# Mutating a minibinder against the lipoprotein Blc

The target is outer membrane lipoprotein Blc from Rikenellaceae.

Target sequence: MMEQDTIQNFDLKRYLGKWYEIARLDNRFERGLYAVTAEYSMRRDGKVRVVNSGRRGAPDGPVSRAEGKAKPGAPDDPRKPGFLKVSFFWIFYSPYYILEIDPDYQYVLVGGKNRKYLWILSRKPTLPQDITRRLIDKARQSGFDTSGLLFTEQSERTVY

Starting binder sequence: DYDALDPEKTEEELLAMSPNGQLEYFEKRYEKLKKKPGVTKEILELYEKNLENMKIYFEELNQ

All structures, and all verdicts on whether binding rises, falls or holds, are computed rather than measured.

## Glu11 to Arg, Leu15 to Val, Asn50 to Val, Phe58 to Val

What do these mutations in the binder's first and third helices do? Computed binding drops sharply, so the starting design remains the reference, the best design so far.

Originally, Glu11 and Leu15 rest against target Ile91, Asn50 against target Phe89 and Trp90, and Phe58 against target Phe92. The variant cannot be placed reliably. Shorter side chains may cover this hydrophobic loop less well.

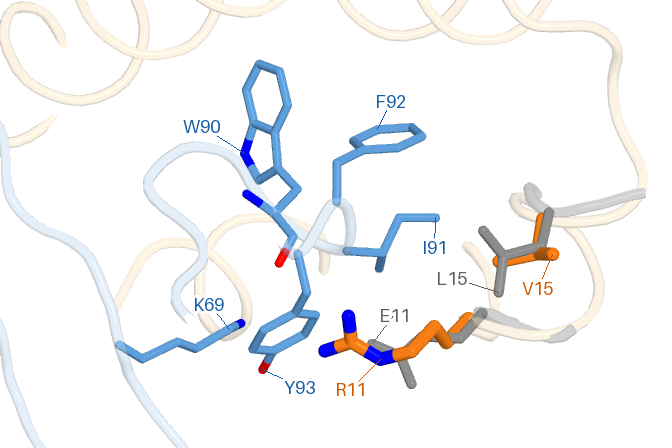
Glu11 to Arg and Leu15 to Val, overlaid on the reference pose near target Trp90, Ile91 and Phe92, with old side chains gray, new ones orange and target residues blue. Dashes in these pictures mark polar contacts in a single prediction; the text counts only contacts that most of the models share.

## Tyr57 to Thr, Leu61 to Ala

How does the binder fare with smaller side chains late in helix 3? It is a poorer predicted binder, with an uncertain position on the target.

In the reference, Tyr57 lies against target Phe89 and Phe92, while Leu61 only grazes target Lys113. Losing the aromatic ring seems the likelier cost, though neither mutation is tested alone.

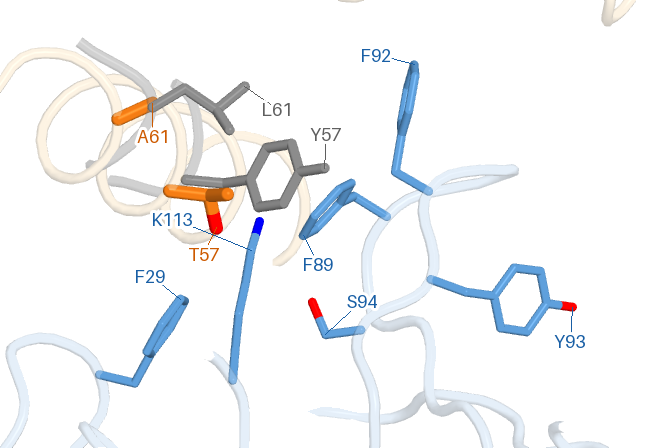
Tyr57 to Thr and Leu61 to Ala, near target Phe89, Phe92 and Lys113.

## Glu8 to Lys, Leu15 to Tyr, Leu51 to Ile

Which way do these three mutations move computed binding? It goes up, and this variant becomes the reference.

In helix 1, Tyr15 keeps leucine's packing against target Ile91 and adds a hydrogen bond to that residue's backbone, which a leucine side chain cannot make. That bond plausibly helps, since Ile51 meets target Trp90 as Leu51 did, and binder loop position 8 has no lasting contact before or after.

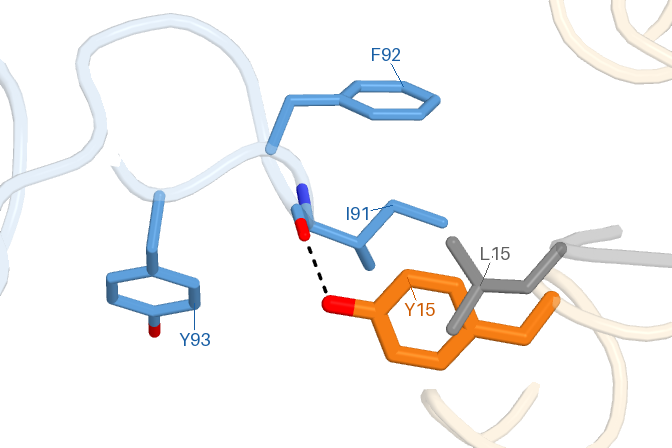
Leu15 to Tyr, beside target Ile91, Phe92 and Tyr93.

## Leu5 to Ser, Met54 to His, Tyr57 to Leu, Glu60 to Gly

What happens when the binder's opening loop and helix 3 change together? The variant is a much poorer predicted binder, without a dependable pose.

All four original residues touch the target: Leu5 at Glu67 and Trp90, Met54 at Phe89, Trp90 and Phe92, Tyr57 at both phenylalanines, and Glu60 at Arg28 and Tyr117. Smaller or more polar replacements probably weaken this packing, and glycine cannot keep the side-chain hydrogen bond to target Tyr117.

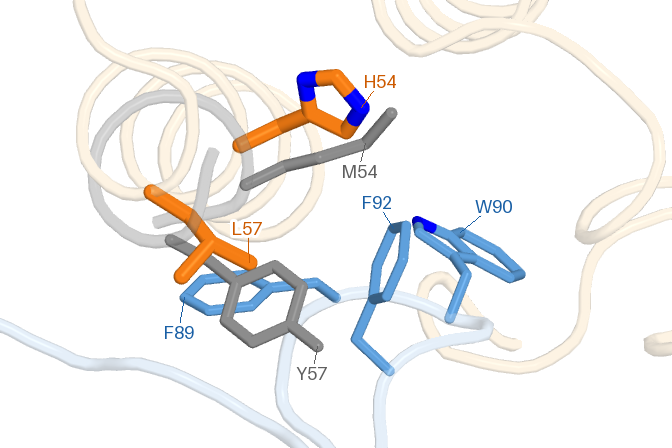
Tyr57 to Leu and Met54 to His, with target Phe89, Trp90 and Phe92.

## Tyr15 to Met, Asn53 to Trp, Tyr57 to Trp, Glu59 to Asp

How does a set with two tryptophans in helix 3 compare? Computed binding goes down.

Trp53 adds target Ala66 and Phe88 to asparagine's partners, Phe29 and Phe89, while Trp57 and Asp59 preserve the earlier contacts. Met15 still touches target Ile91 but loses the hydrogen bond, which may outweigh the extra packing.

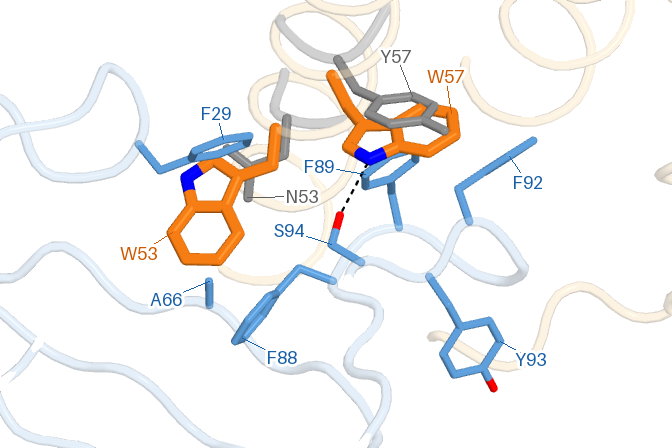
Asn53 to Trp and Tyr57 to Trp, among target Phe29, Ala66, Phe88, Phe89 and Phe92.

## Leu5 to Phe, Asn50 to Lys

What follows from a ring in the opening loop and a positive charge in helix 3? The result is a far better predicted binder and the new reference.

Like asparagine, Lys50 lies against target Phe89 and Trp90. Its amino group also forms a salt bridge with target Glu67 and hydrogen bonds to the target backbone at Glu67 and Phe88. Phe5 repeats leucine's contacts, so lysine is the likelier contributor.

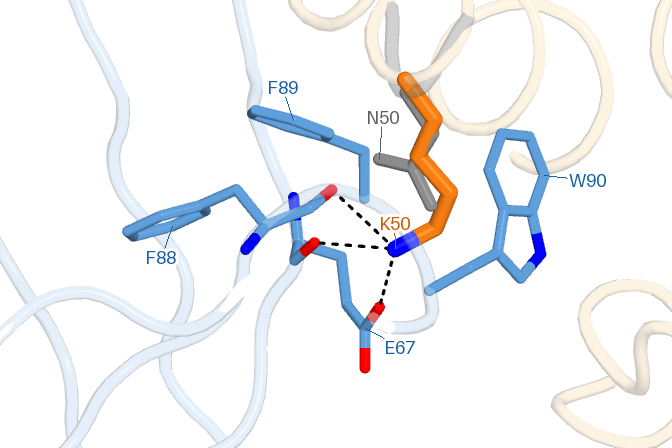
Asn50 to Lys, with target Glu67, Phe88, Phe89 and Trp90.

## Glu11 to Asp, Glu59 to Asp

Does shortening two of the binder's acidic side chains matter? Computed binding rises, and both mutations are carried forward.

Asp11 still touches target Ile91, and Asp59 retains the salt bridge to target Arg28. Elsewhere, binder Asp1 gains a salt bridge with target Arg49. The contacts at the mutated positions do not explain the improvement.

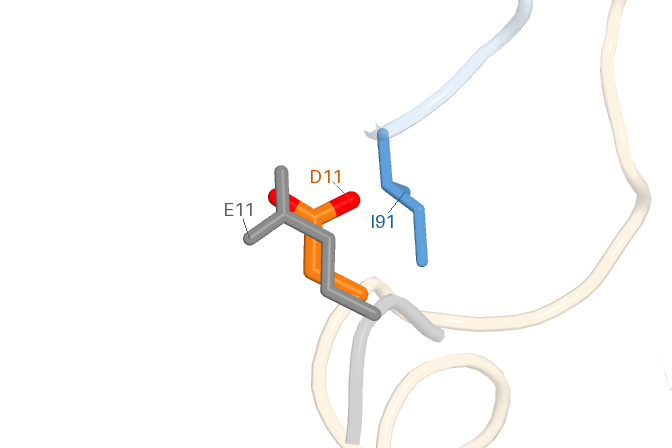
Glu11 to Asp, beside target Ile91.

## Glu24 to Lys, Met54 to Gly

What comes of reversing a charge in helix 2 and removing a side chain in helix 3? Predicted binding falls.

Binder position 24 has no stable target contact either way. Met54 spans target Phe89, Trp90 and Phe92, whereas Gly54 merely brushes Phe89. Binder Leu23 and Phe26 now reach that ring, but contacts with target Arg49 and Ser64 disappear, so the losses may exceed the gains.

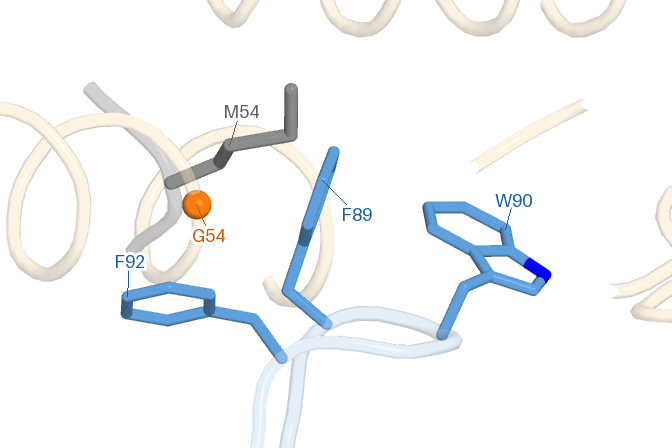
Met54 to Gly, facing target Phe89, Trp90 and Phe92.

## Gln22 to Val, Arg29 to Glu

How do these two helix 2 mutations fare? They give a poorer predicted binder.

Val22 meets target Phe92 as glutamine did, and binder position 29 has no steady partner in either form. Elsewhere, packing on target Arg49 and Glu67 is lost, while contacts with target Phe92 and Tyr117 are gained. This exchange offers no clear cause.

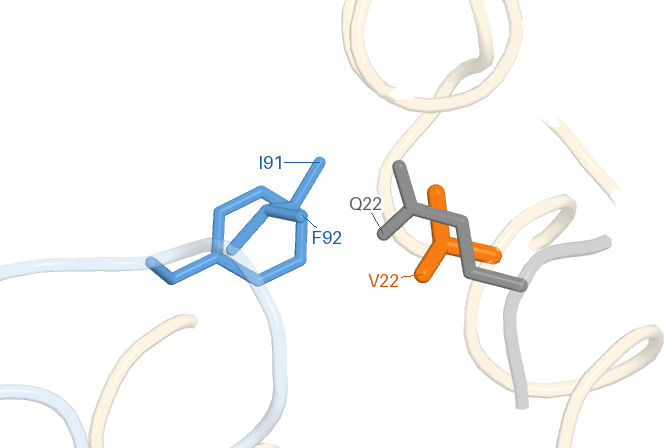
Gln22 to Val, near target Ile91 and Phe92.

## Phe5 to Asp, Phe26 to Glu, Tyr57 to Phe

What if two binder rings become acids and a third loses its hydroxyl? Computed binding falls steeply, and no trustworthy pose emerges.

In the reference, Phe5 lies against target Glu67, which could repel an aspartate. Phe26 covers target Trp90, where burying a charge is probably costly. The effect of Phe57, replacing a tyrosine against target Phe89 and Phe92, cannot be separated out.

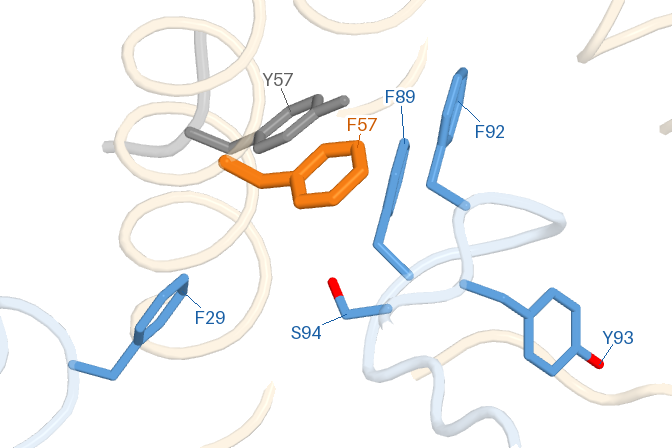
Tyr57 to Phe, with target Phe89, Phe92 and Tyr93.

## Ala4 to Pro, Pro19 to Gln, Gln22 to Val, Met54 to Gly

What do Val22 and Gly54 do together, with one proline added and another removed? Computed binding goes up, and all four mutations enter the reference.

Gly54 again gives up methionine's packing, but binder Val22, Leu23 and Phe26 all gain contact with target Phe89, and Tyr15 reaches target Phe92. Binder positions 4 and 19 make no steady contact.

Glycine may leave room for helix 2 to close around the target ring. Val22 and Gly54 each appeared in a losing variant, so their value seems to depend on the accompanying mutations.

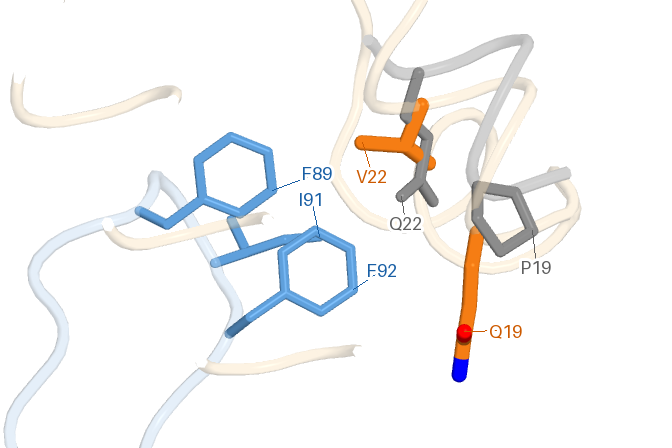
Gln22 to Val and Pro19 to Gln, near target Phe89, Ile91 and Phe92.

## Tyr15 to Val, Lys49 to Phe, Lys50 to Ser

How does the binder respond to replacing a tyrosine and two lysines? It becomes a much poorer predicted binder.

Val15 scarcely reaches target Ile91 and loses the hydrogen bond there. Ser50 bonds to the target backbone at Phe88 instead of Glu67 and no longer covers target Trp90. Phe49 shifts from target Ala66 to Ser64 and Arg65. Lost reach at binder positions 15 and 50 may explain the drop.

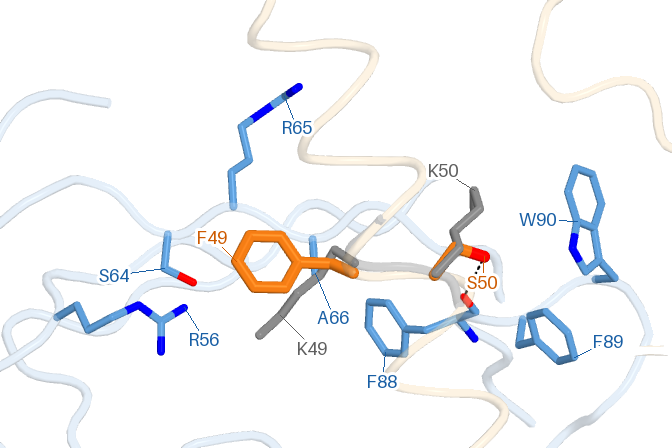
Lys49 to Phe and Lys50 to Ser, with target Ser64, Arg65, Ala66, Phe88 and Trp90.

## Phe26 to Asp, Leu46 to Glu, Tyr57 to Leu

What is the effect of two acids and a leucine across helices 2 and 3? Predicted binding drops a long way, leaving the pose unresolved.

In the reference, Phe26 covers target Phe89 and Trp90, Leu46 rests on target Arg65 and Ala66, and Tyr57 bonds to the backbone of target Tyr93. Aspartate probably suits the aromatic patch poorly, and leucine has no hydroxyl for that bond.

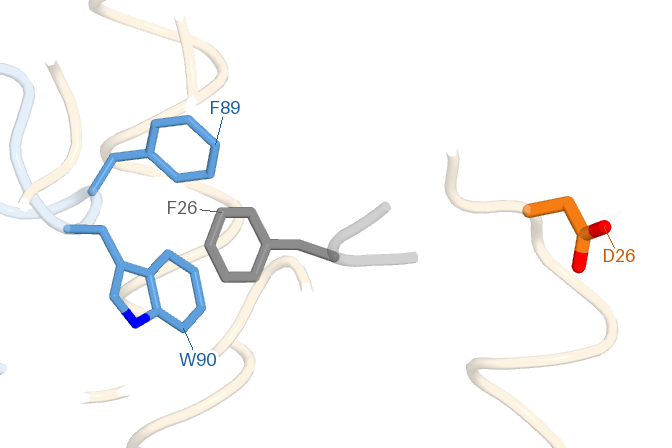
Phe26 to Asp, overlaid on the reference pose beside target Phe89 and Trp90.

## Phe5 to Trp, Tyr15 to Gln, Tyr47 to His, Phe58 to Tyr

Where does exchanging four of the binder's aromatic residues lead? Computed binding goes far down.

Trp5 gains a hydrogen bond to target Glu67 and broad packing nearby, while His47 and Tyr58 keep their predecessors' partners. However, Gln15 lets go of target Ile91 and Phe92, and binder Tyr57 loses its bond to target Tyr93. The added contacts apparently do not compensate.

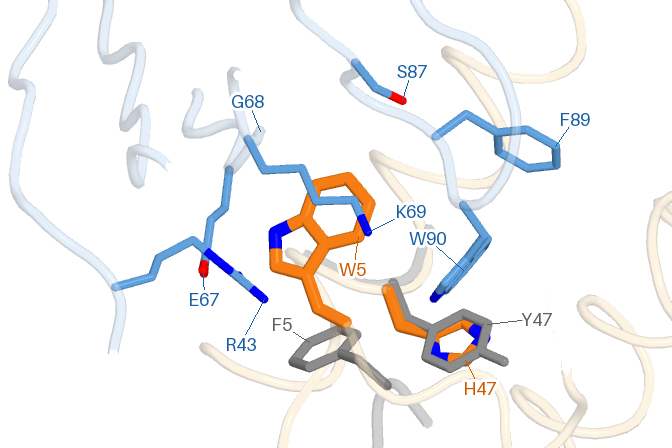
Phe5 to Trp and Tyr47 to His, near target Glu67, Gly68, Lys69 and Trp90.

## Leu14 to Phe, Lys50 to Tyr

What do new rings in helices 1 and 3 bring? This variant is a far poorer predicted binder.

Phe14 contacts target Trp90 instead of Ile91. Tyr50 lies against target Phe88 and Phe89 and bonds to the target backbone at Trp90 rather than Glu67. Binder Phe5 and Tyr15 lose their hydrogen bonds, suggesting that the added bulk shifts the fit around the target loop.

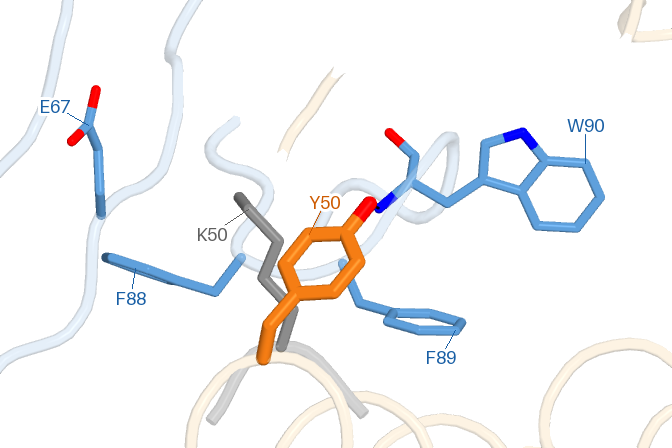
Lys50 to Tyr, with target Glu67, Phe88, Phe89 and Trp90.

## Tyr15 to Phe, Lys50 to Asn, Gly54 to Met, Asp59 to Glu

What if three starting residues return and position 15 loses its hydroxyl? Modelled binding weakens greatly.

Phe15 keeps its packing but cannot hydrogen-bond to target Ile91, and Asn50 bonds to target Phe88 in place of Glu67. Met54 regains its aromatic partners, apparently displacing binder Val22, Leu23 and Phe26 from target Phe89. Glu59 preserves the salt bridge to target Arg28.

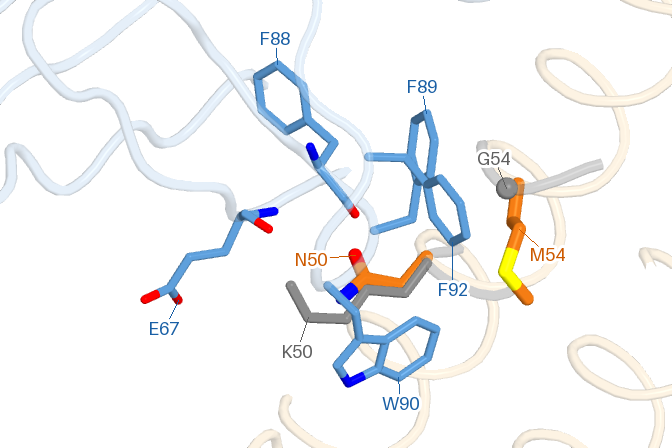
Lys50 to Asn and Gly54 to Met, among target Glu67, Phe88, Phe89, Trp90 and Phe92.

## Pro7 to Ile, Phe26 to Leu, Leu46 to Gln

How do substitutions at three nonpolar binder positions turn out? Computed binding is much lower.

Ile7 still touches target Trp90, and Leu26 still meets target Phe89 and Trp90. Gln46 loses leucine's hold on the target strand at Arg65 and Ala66. That loss may matter, as may the smaller side chain at position 26.

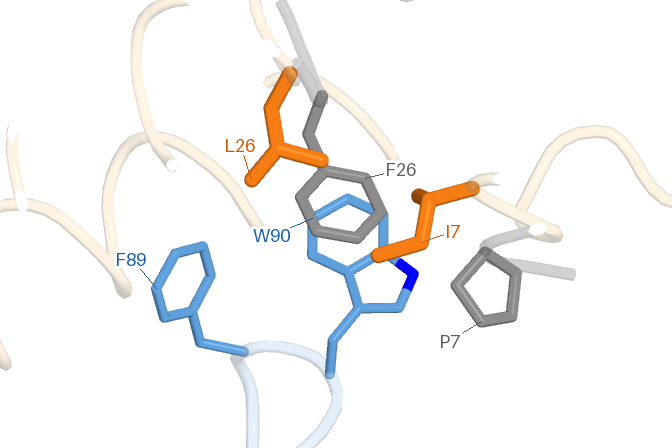
Phe26 to Leu and Pro7 to Ile, beside target Phe89 and Trp90.

## Phe26 to Glu, Gly54 to Ile

What results from an acid in helix 2 and a branched side chain in helix 3? The pair makes a much poorer predicted binder.

Glu26 hydrogen-bonds to target Trp90 but leaves target Phe89, which Ile54 now contacts. Binder Phe5 and Tyr15 lose their hydrogen bonds to the target loop, which suggests that it sits less favorably.

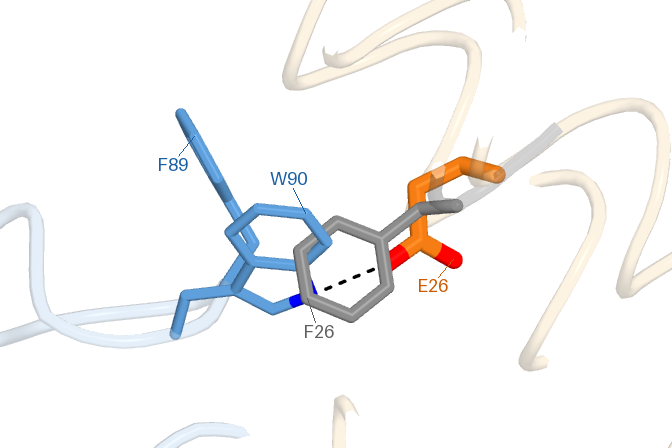
Phe26 to Glu, next to target Phe89 and Trp90.

## Lys50 to Leu, Asn53 to Gln, Gly54 to Met

What do three mutations along one face of helix 3 do? Predicted binding declines sharply, and the binder's placement is unreliable.

Leucine cannot reproduce lysine's hydrogen bond to target Glu67, and methionine may crowd the binder's helix 2 away from target Phe89. Gln53 lengthens a side chain that rests on target Phe29 and Phe88, with unknown effect.

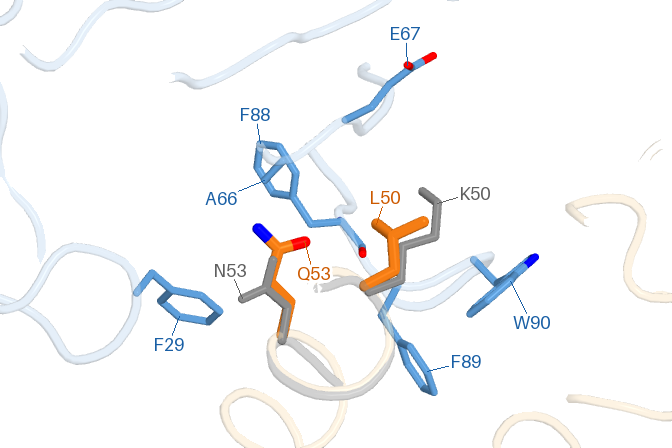
Lys50 to Leu and Asn53 to Gln, overlaid on the reference pose near target Phe29, Glu67, Phe88 and Trp90.

## The final design and what this target wants

The best design is the variant that adds Ala4 to Pro, Pro19 to Gln, Gln22 to Val and Met54 to Gly. It inherits Phe5, Lys8, Asp11, Tyr15, Lys50, Ile51 and Asp59. It is a far better predicted binder than the starting design, with a confidently modelled interface.

Final sequence: DYDPFDPKKTDEELYAMSQNGVLEYFEKRYEKLKKKPGVTKEILELYEKKIENGKIYFDELNQ

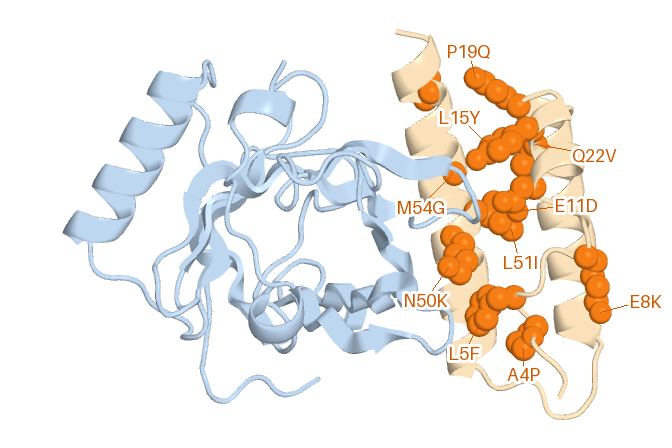
The final complex, with the target pale blue, the binder pale orange and side chains that differ from the start as orange spheres.

The predictions favor a hydrophobic cradle for the target loop from Phe89 to Phe92. The binder supplies aromatic rings at positions 26, 47, 57 and 58, and aliphatic side chains at 14, 22 and 23. Glycine at 54 is favored only in the combination that includes Val22.

They also favor side chains that both pack and hydrogen-bond to the target backbone: binder Tyr15 to Ile91, Lys50 to Glu67 and Tyr57 to Tyr93. At the edges, the best design keeps Leu46 against target Arg65 and Ala66, an acid at 59 for target Arg28, and Glu60 for target Tyr117.

The predictions argue against acids at binder position 26, replacing Tyr15, Lys50 or Tyr57, polar residues at 46, and refilling position 54 once helix 2 packs against target Phe89. Because every variant combines mutations, these preferences are inferences from recurring patterns.